Mutations in a minibinder against a Nitrososphaerota cyclase domain protein

The target was an adenylate/guanylate cyclase domain-containing protein from Nitrososphaerota.

Target sequence: MTNNSKKDNNKVKIDNRLSVYQYDTSIKRAQDFLLNYVSSKISLVIIYVDIVGSTKMSMTLPVDKLVTIIRAFSHEISSVVESYGGYILKYVGDAVIAFFAPGFNRYLTAVRCAQKMINVIKNGINPILNNYDYPELSLRIGIDEGETVVVQSTYDKRSQIDIFGYVMNIAAKITSLTDPNKVSVGENVYKLLDPGIRTEFHELAYGTDEWKYINPDTGKLYKAYTLN

Starting binder sequence: MSEKVKKQIKEELADYDPDSIISDEDTGKASISESASPSQKQALRAMVGYMRANGEVDPDDENSEAIALIMIKKEMKKIKKEQ

Structure prediction before any mutation:
Amino acid sequence: MTNNSKKDNNKVKIDNRLSVYQYDTSIKRAQDFLLNYVSSKISLVIIYVDIVGSTKMSMTLPVDKLVTIIRAFSHEISSVVESYGGYILKYVGDAVIAFFAPGFNRYLTAVRCAQKMINVIKNGINPILNNYDYPELSLRIGIDEGETVVVQSTYDKRSQIDIFGYVMNIAAKITSLTDPNKVSVGENVYKLLDPGIRTEFHELAYGTDEWKYINPDTGKLYKAYTLN
Amino acid sequence: MSEKVKKQIKEELADYDPDSIISDEDTGKASISESASPSQKQALRAMVGYMRANGEVDPDDENSEAIALIMIKKEMKKIKKEQ
């Protein structure tokens, strides 16, 4: 089999994974859930997942490889999120934003979901990518919990439902401070994990000027924790 | 299955039809019925996720969802008999 034939077959494998999303997308499921809370508040656990070094990748990779990588990443992350009972809020370029609704032990479930995402990329996707001259992926994952406001907007006969709340900014910031292939949580999540689970974490170290959020409940600098 | 998980199944799933889980214990296959309501589908997926997170099933086993669903269905049927 020639290199062209092998490349074409592998592109079909990756593209087949992506085609699963076309109609029955994770976005619709999340939109249907959030519709019940439009114009009201709901506390959510937010998971923010991004690809390490994606900006450099977008500047140096051929477009067809970049698109394939982003589709494979988004597909695998969405599958993991949904298999843990979470929802996909949106895809933002190289990032996926997901949430867990109110319910039993959603904090541990979010943490284990994030660990699974890293495992699937490292042990499922990366071996395939390495075999076919694609760059290897690393993730950063930030998790926090907070109050959100659910807002619906309409343009050209289409409704879009989104969520707003400072938790979105916190989850994104925690993600940006997280080391490659690590999972970090804000103290709102950490303090609600069982004590035995908390021993799996250490306090996230960050630069002196990188983090200025004050926890309104304590009056102190908001803490984050990284899973060992 | 831990008592913690059994309690959660009772609280979240007791009013749903166990036959919303299509299963065959001989083959180990299981899935959520497409005819199940959106709320029931989500409750079942959330329970599978909870069971994965608590180590009731191996999250890295490709059969983990099916194993979890079979366990859930069995517990749901037990709850219905006790009612």
């Amino acid at each position: 089999m020639t290199n062209n034939s092998k490349k074409d077959n592998n592109k079909v494998k990756i593209d087949n994974r992506l085609s699963v999303y076309q109609y029955d997308t994770s976005i619709k499921r999340a939109q249907d859930f959030l519709l019940n809370y439009v114009s009201s508040k709901i506390s959510l656990v937010i998971i923010y997942v991004d690809i390490v070094g994606s900006t450099k990748m977008s500047m140096t990779l051929p477009v067809d490889k970049l698109v394939t990588i982003i589709r494979a990443f988004s597909h695998e992350i969405s599958s993991v999120v949904e298999s843990y009972g979470g929802y996909i809020l949106k895809y933002v370029g190289d990032a996926v934003i997901a949430f867990f609704a109110p319910g039993f032990n959603r904090y541990l479930t979010a943490v284990r979901c994030a660990q699974k995402m890293i495992n699937v990329i490292k042990n499922g996707i990366n071996p395939i990518l390495n075999n076919y001259d694609y760059p290897e992926l690393s993730l950063r994952i930030g998790i926090d919990e907070g109050e959100t406001v659910v807002v619906q907007s309409t343009y050209d006969k289409r409704s879009q439902i989104d969520i707003f709340g400072y938790v979105m900014n916190i989850a994104a910031k925690i993600t940006s401070l997280t080391d490659p292939n690590k999972v970090s949580v804000g103290e709102n999540v950490y303090k609600l994990l069982d004590p035995g689970i908390r021993t799996e974490f250490h306090e996230l170290a960050y630069g002196t000027d990188e983090w200025k959020y004050i926890n309104p409940d304590t009056g102190k600098l908001y803490k984050a924790y990284t899973l060992n | 299955m831990s008592e913690k998980v059994k309690k959660q199944i009772k609280e979240e799933l007791a009013d749903y039809d166990p036959d919303s889980i299509i299963s065959d214990e001989d083959t180990g296959k299981a899935s959520i019925s497409e005819s199940a309501s959106p709320s029931q589908k989500q409750a079942l997926r959330a329970m599978v996720g909870y069971m994965r997170a608590n180590g009731e099933v191996d999250p890295d086993d490709e059969n983990s969802e099916a194993i979890a669903l079979i366990m859930i269905k069995k517990e749901m049927k037990k709850i219905k008999k006790e009612q």

None of these binders was made or assayed; the structures and the effects on binding are all predictions.

The first variant, K4M, left predicted affinity about where it was. In the binder's first helix, K4 had formed a salt bridge with target D194, whereas methionine lay against target F104. The nonpolar contact may have offset the lost charge pair. The starting sequence remained the template, the best design so far and the basis for the next variant.

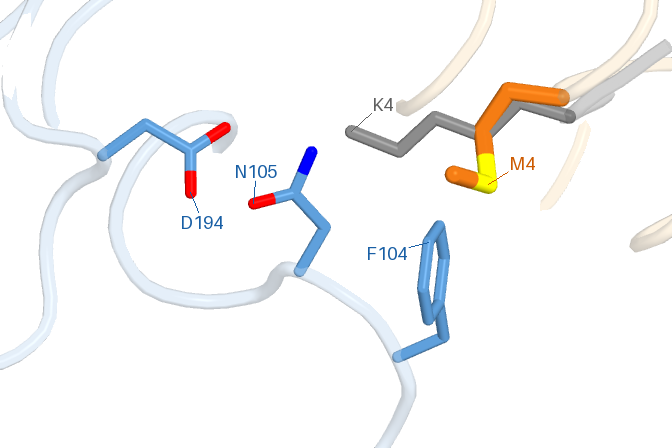
K4M near target F104, N105 and D194, with the old side chain gray, the new one orange and target residues blue. Each close-up shows one of several predicted models, with close polar atoms joined by dashes; the description keeps to bonds found in a majority of the models.

R52K, in the second helix, came out ahead in the prediction. Like arginine, lysine hydrogen-bonded to the backbone of target S83 and rested against target Y84, but it also bonded to the S83 side chain. That extra bond to the hydroxyl may explain the gain. The mutation was carried forward.

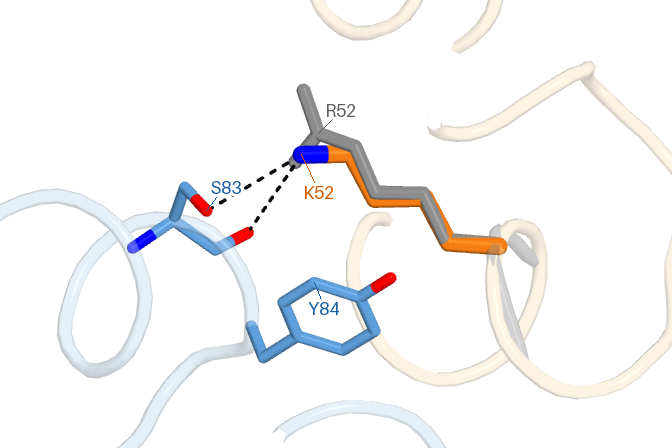
R52K beside target S83 and Y84.

E12D was disfavored by the calculation and was dropped. Binder E12 had leaned on target F104, and aspartate, one methylene shorter, scarcely reached the ring, which suggests that length mattered here. A hydrogen bond from binder D60 to target N119 also disappeared.

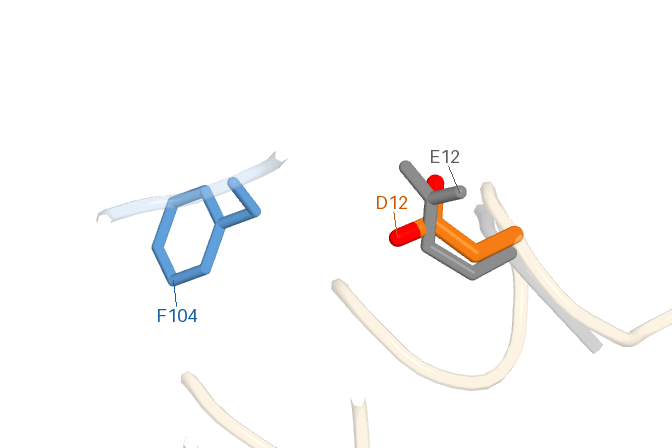
E12D beside target F104.

The double mutation Q8G/E56D gave a better predicted binder and became the template. Glycine gave up most of the contact Q8 had made with target F104, while loop position 56 had no lasting contact with either side chain. Hydrogen bonds from binder Q42 to the target G85 backbone and from binder D60 to target N119 were lost. These contacts do not explain the gain, and neither mutation was tried alone.

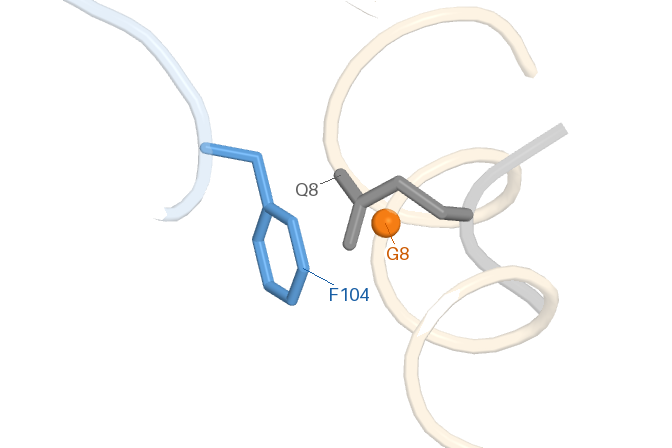
Q8G beside target F104.

K4E/Q42H was expected to enhance affinity. In the second helix, Q42 had simply rested on target Y87. Histidine fitted against target F33, Y87 and A101 and hydrogen-bonded to Y87 and the P102 backbone, and binder R45 gained contact with target R29. E4 lost the salt bridge to target D194 and only grazed F104. A ring able both to pack and to hydrogen-bond seems the likelier source of the gain, although the mutations were not separated. Both entered the template.

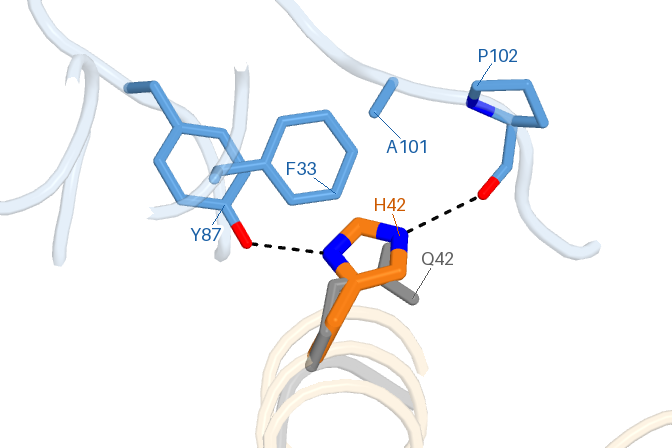
Q42H among target F33, Y87, A101 and P102.

K7L/A46E came out behind in the prediction. Binder K7 had lain against target F104, but leucine found no stable partner. A46 had only brushed target G85, while glutamate reached target G103 and hydrogen-bonded to the F104 backbone. Meanwhile binder E11 left F104, and H42 lost its hold on target A101 and P102. These losses may have outweighed the new bond, and neither mutation was kept.

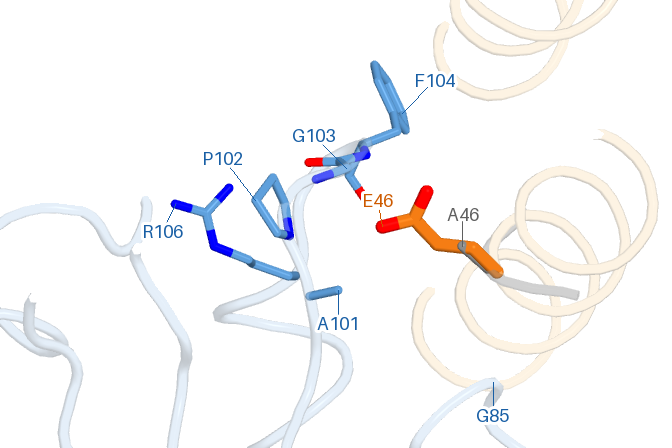
A46E with target G85, A101 to F104, and R106.

With E11L, the calculation showed no clear preference, so the template stood. Glutamate and leucine both touched target F104 from the first helix. The aliphatic part of glutamate perhaps already supplied what this contact could offer.

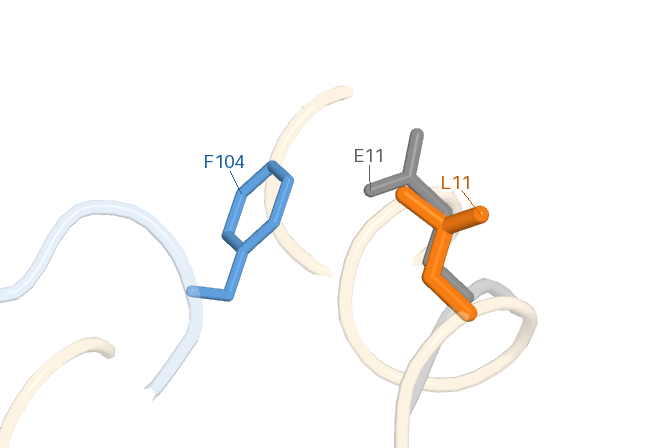
E11L beside target F104.

Y50D was predicted to destabilize the complex and was set aside. In the second helix, tyrosine had covered target F104 and N105. Aspartate still touched F104 and added a salt bridge to target R106 and a hydrogen bond to T109, while binder E12 gained a bond to the F104 backbone. However, binder K7 and E11 came off F104, and H42 came off target A101. The new polar contacts apparently could not replace the aromatic ring and the packing around it.

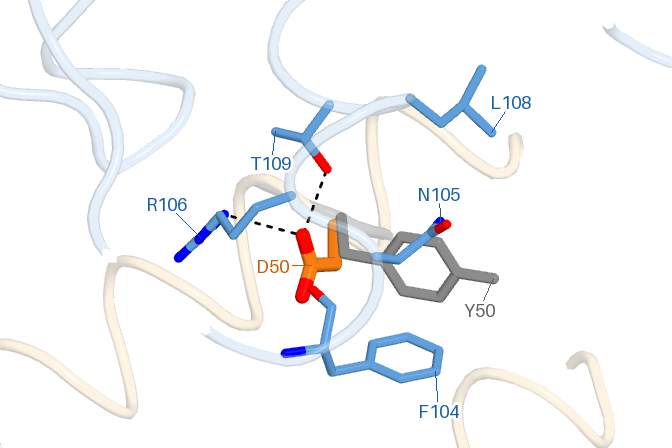
Y50D among target F104, N105, R106, L108 and T109.

E11I came out about level with the template in the prediction and was not adopted. Isoleucine preserved the contact with target F104, as leucine had. Together the two variants suggest that extra hydrophobicity at this position brought little.

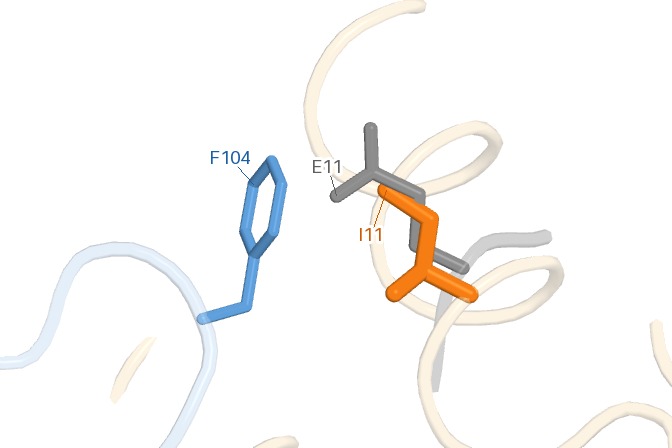
E11I beside target F104.

G8V/D60Q gave a far poorer predicted binder and was discarded. Valine met target F104, which glycine had hardly touched. The ring gained binder A46 and M47 as neighbors but lost K7 and E11, and H42 lost target A101. In the binder's loop, the D60 salt bridge to target K116 became a hydrogen bond from neutral glutamine. Either the rearranged packing or the lost charge pair could have contributed.

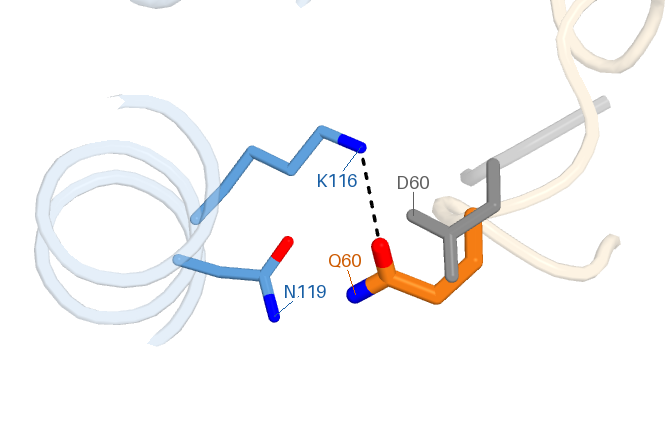
D60Q near target K116 and N119.

On its own, D60S had no clear effect on predicted affinity, and the template kept D60. Serine also replaced the salt bridge to target K116 with a hydrogen bond. The charge therefore seemed dispensable, which points toward G8V as the larger problem in the previous variant, though serine and glutamine need not behave alike.

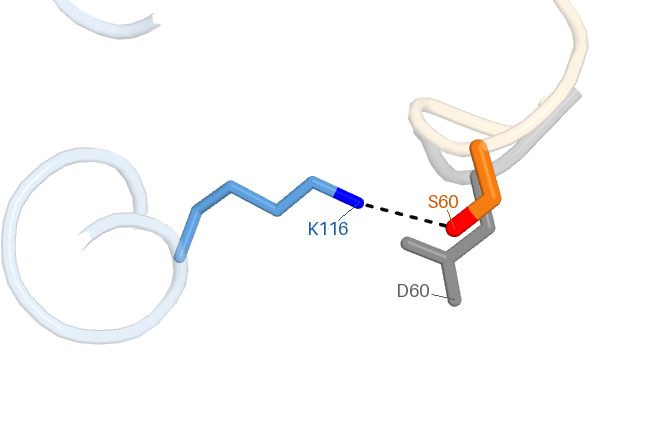
D60S beside target K116.

The neighboring loop mutation P59Y was neither favored nor disfavored by the calculation. Proline had skimmed target Y84 and K116, whereas tyrosine settled against both and against S83. Binder K52 also regained a hydrogen bond to the S83 side chain, and A53 reached Y84. Why these added contacts brought no benefit was unclear. P59 was retained.

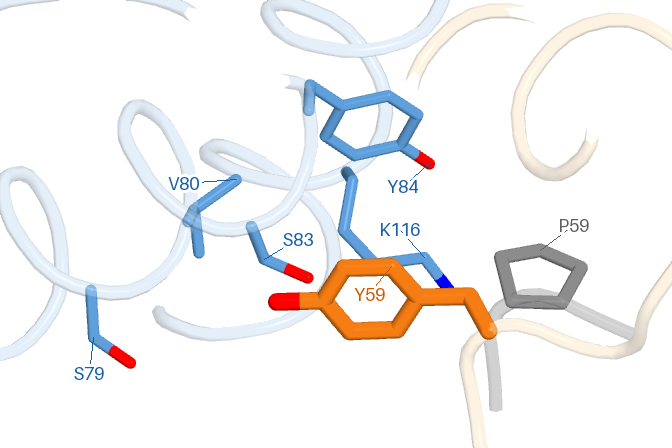
P59Y with target S79, V80, S83, Y84 and K116.

Predicted stability was essentially unchanged by K7I, and the template stayed as it was. Isoleucine lay against target F104 just as lysine had, so the contact probably relied on the carbon portion of the side chain more than on its charge.

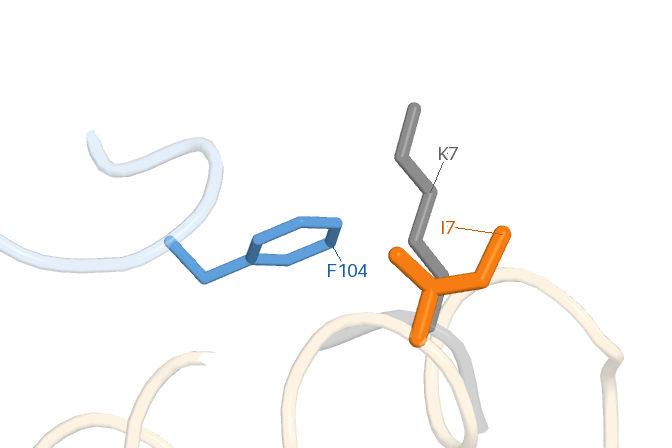
K7I beside target F104.

A53L/D60Y was expected to reduce affinity sharply and was not kept. In the second helix, leucine touched the same target residues as alanine, L108, T109 and R112, so its bulk found no new partners. Tyrosine lay against target K116 without the salt bridge. Binder K7 and E11 lost target F104, and K52 lost Y84. Leucine may have crowded a close fit between helices, but tyrosine also lacked the hydrogen bond that S60 had made, and the blame could not be divided.

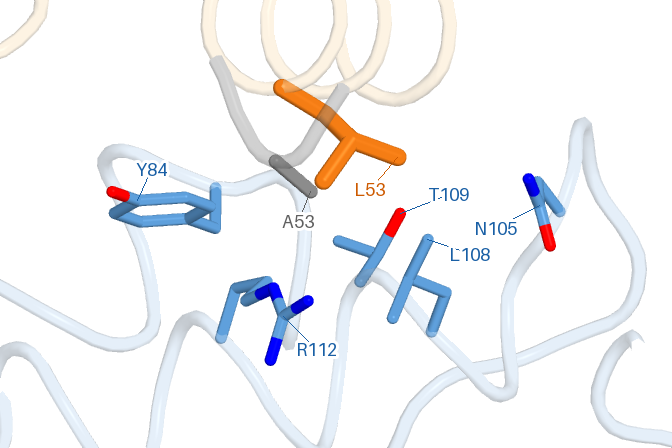
A53L among target Y84, N105, L108, T109 and R112.

The calculation strongly disfavored R45E/G49M, both in the second helix. Binder R45 had rested against target R29 despite their shared positive charge, yet glutamate formed no salt bridge or other lasting contact. G49 had sat just off target S83, Y84 and T109, and methionine pressed against Y84 and G85. Binder M47 and Y50 gained target F104 and L108, respectively, but K7 and E11 lost F104, H42 lost target F33, and binder E4 came near the like-charged target D194. A long side chain in place of glycine may have shifted the binder, though the loss of R45 could also have mattered. The template was unchanged.

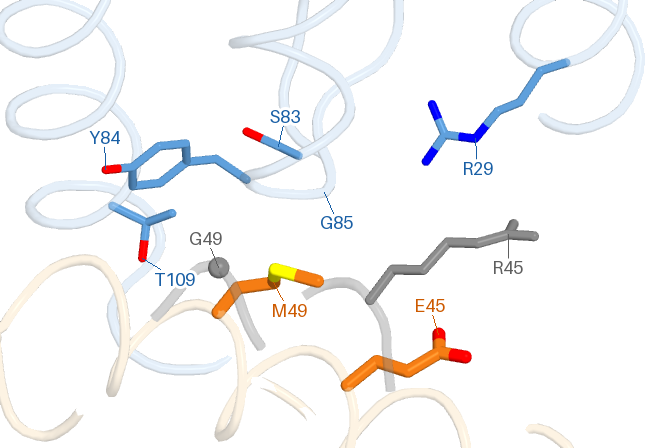
G49M and R45E with target R29, S83, Y84, G85 and T109.

G8Y was a poorer predicted binder and was also left out. Tyrosine contacted target F104 where glycine had left room. As in the variant containing G8V, binder A46 and M47 gained the ring while K7 and E11 lost it. Here a single mutation produced that exchange, supporting the inference that bulk at position 8 disturbs how the first helix sits on F104.

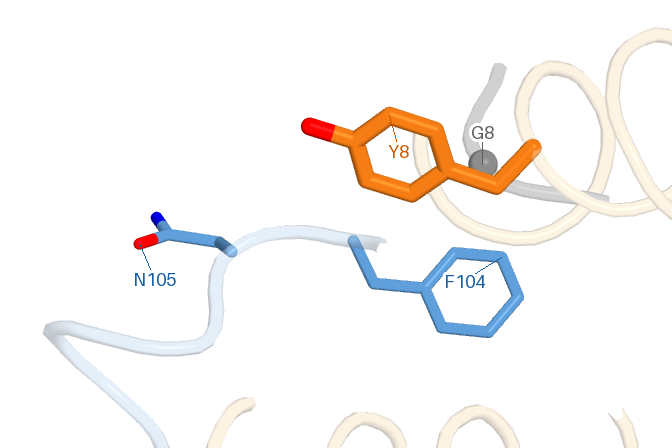
G8Y near target F104 and N105.

The best design was the template carrying K4E/Q8G/Q42H/R52K/E56D. It was a far better predicted binder than the starting sequence, and its interface was modelled with confidence.

Final binder sequence: MSEEVKKGIKEELADYDPDSIISDEDTGKASISESASPSQKHALRAMVGYMKANGDVDPDDENSEAIALIMIKKEMKKIKKEQ

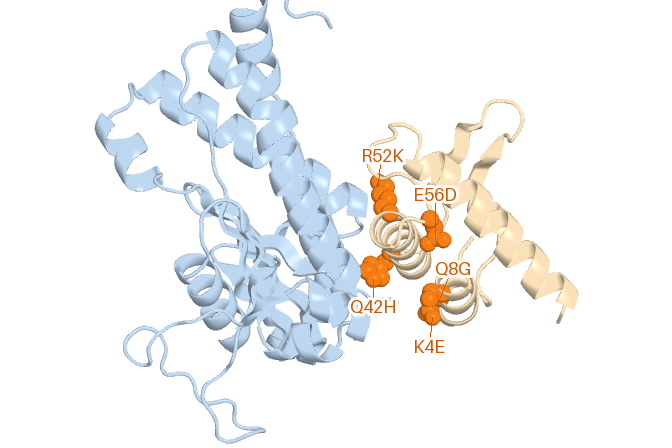
The final complex, with the target pale blue, the binder pale orange and side chains that differ from the start as orange spheres.

Overall, the predictions favored a binder that surrounds target F104 with positions 7, 11 and 12 of the first helix and Y50 of the second. Lysine or isoleucine served at 7, and glutamate, leucine or isoleucine at 11. Glutamate was preferred to aspartate at 12, tyrosine to aspartate at 50, and glycine to larger residues at 8. Along the second helix, the favored designs had histidine at 42 against target F33, Y87, A101 and P102, arginine at 45 against target R29, lysine at 52 against target S83 and Y84, and alanine at 53 against target L108, T109 and R112. In the loop, aspartate or serine at 60 supplied a polar partner for target K116.

The predictions argued against bulk at binder position 8 and, less certainly because those mutations came in pairs, at 46, 49 and 53. They also argued against adding contacts at the expense of the existing fit: every variant that pulled both positions 7 and 11 away from target F104 came out behind, whatever it gained elsewhere.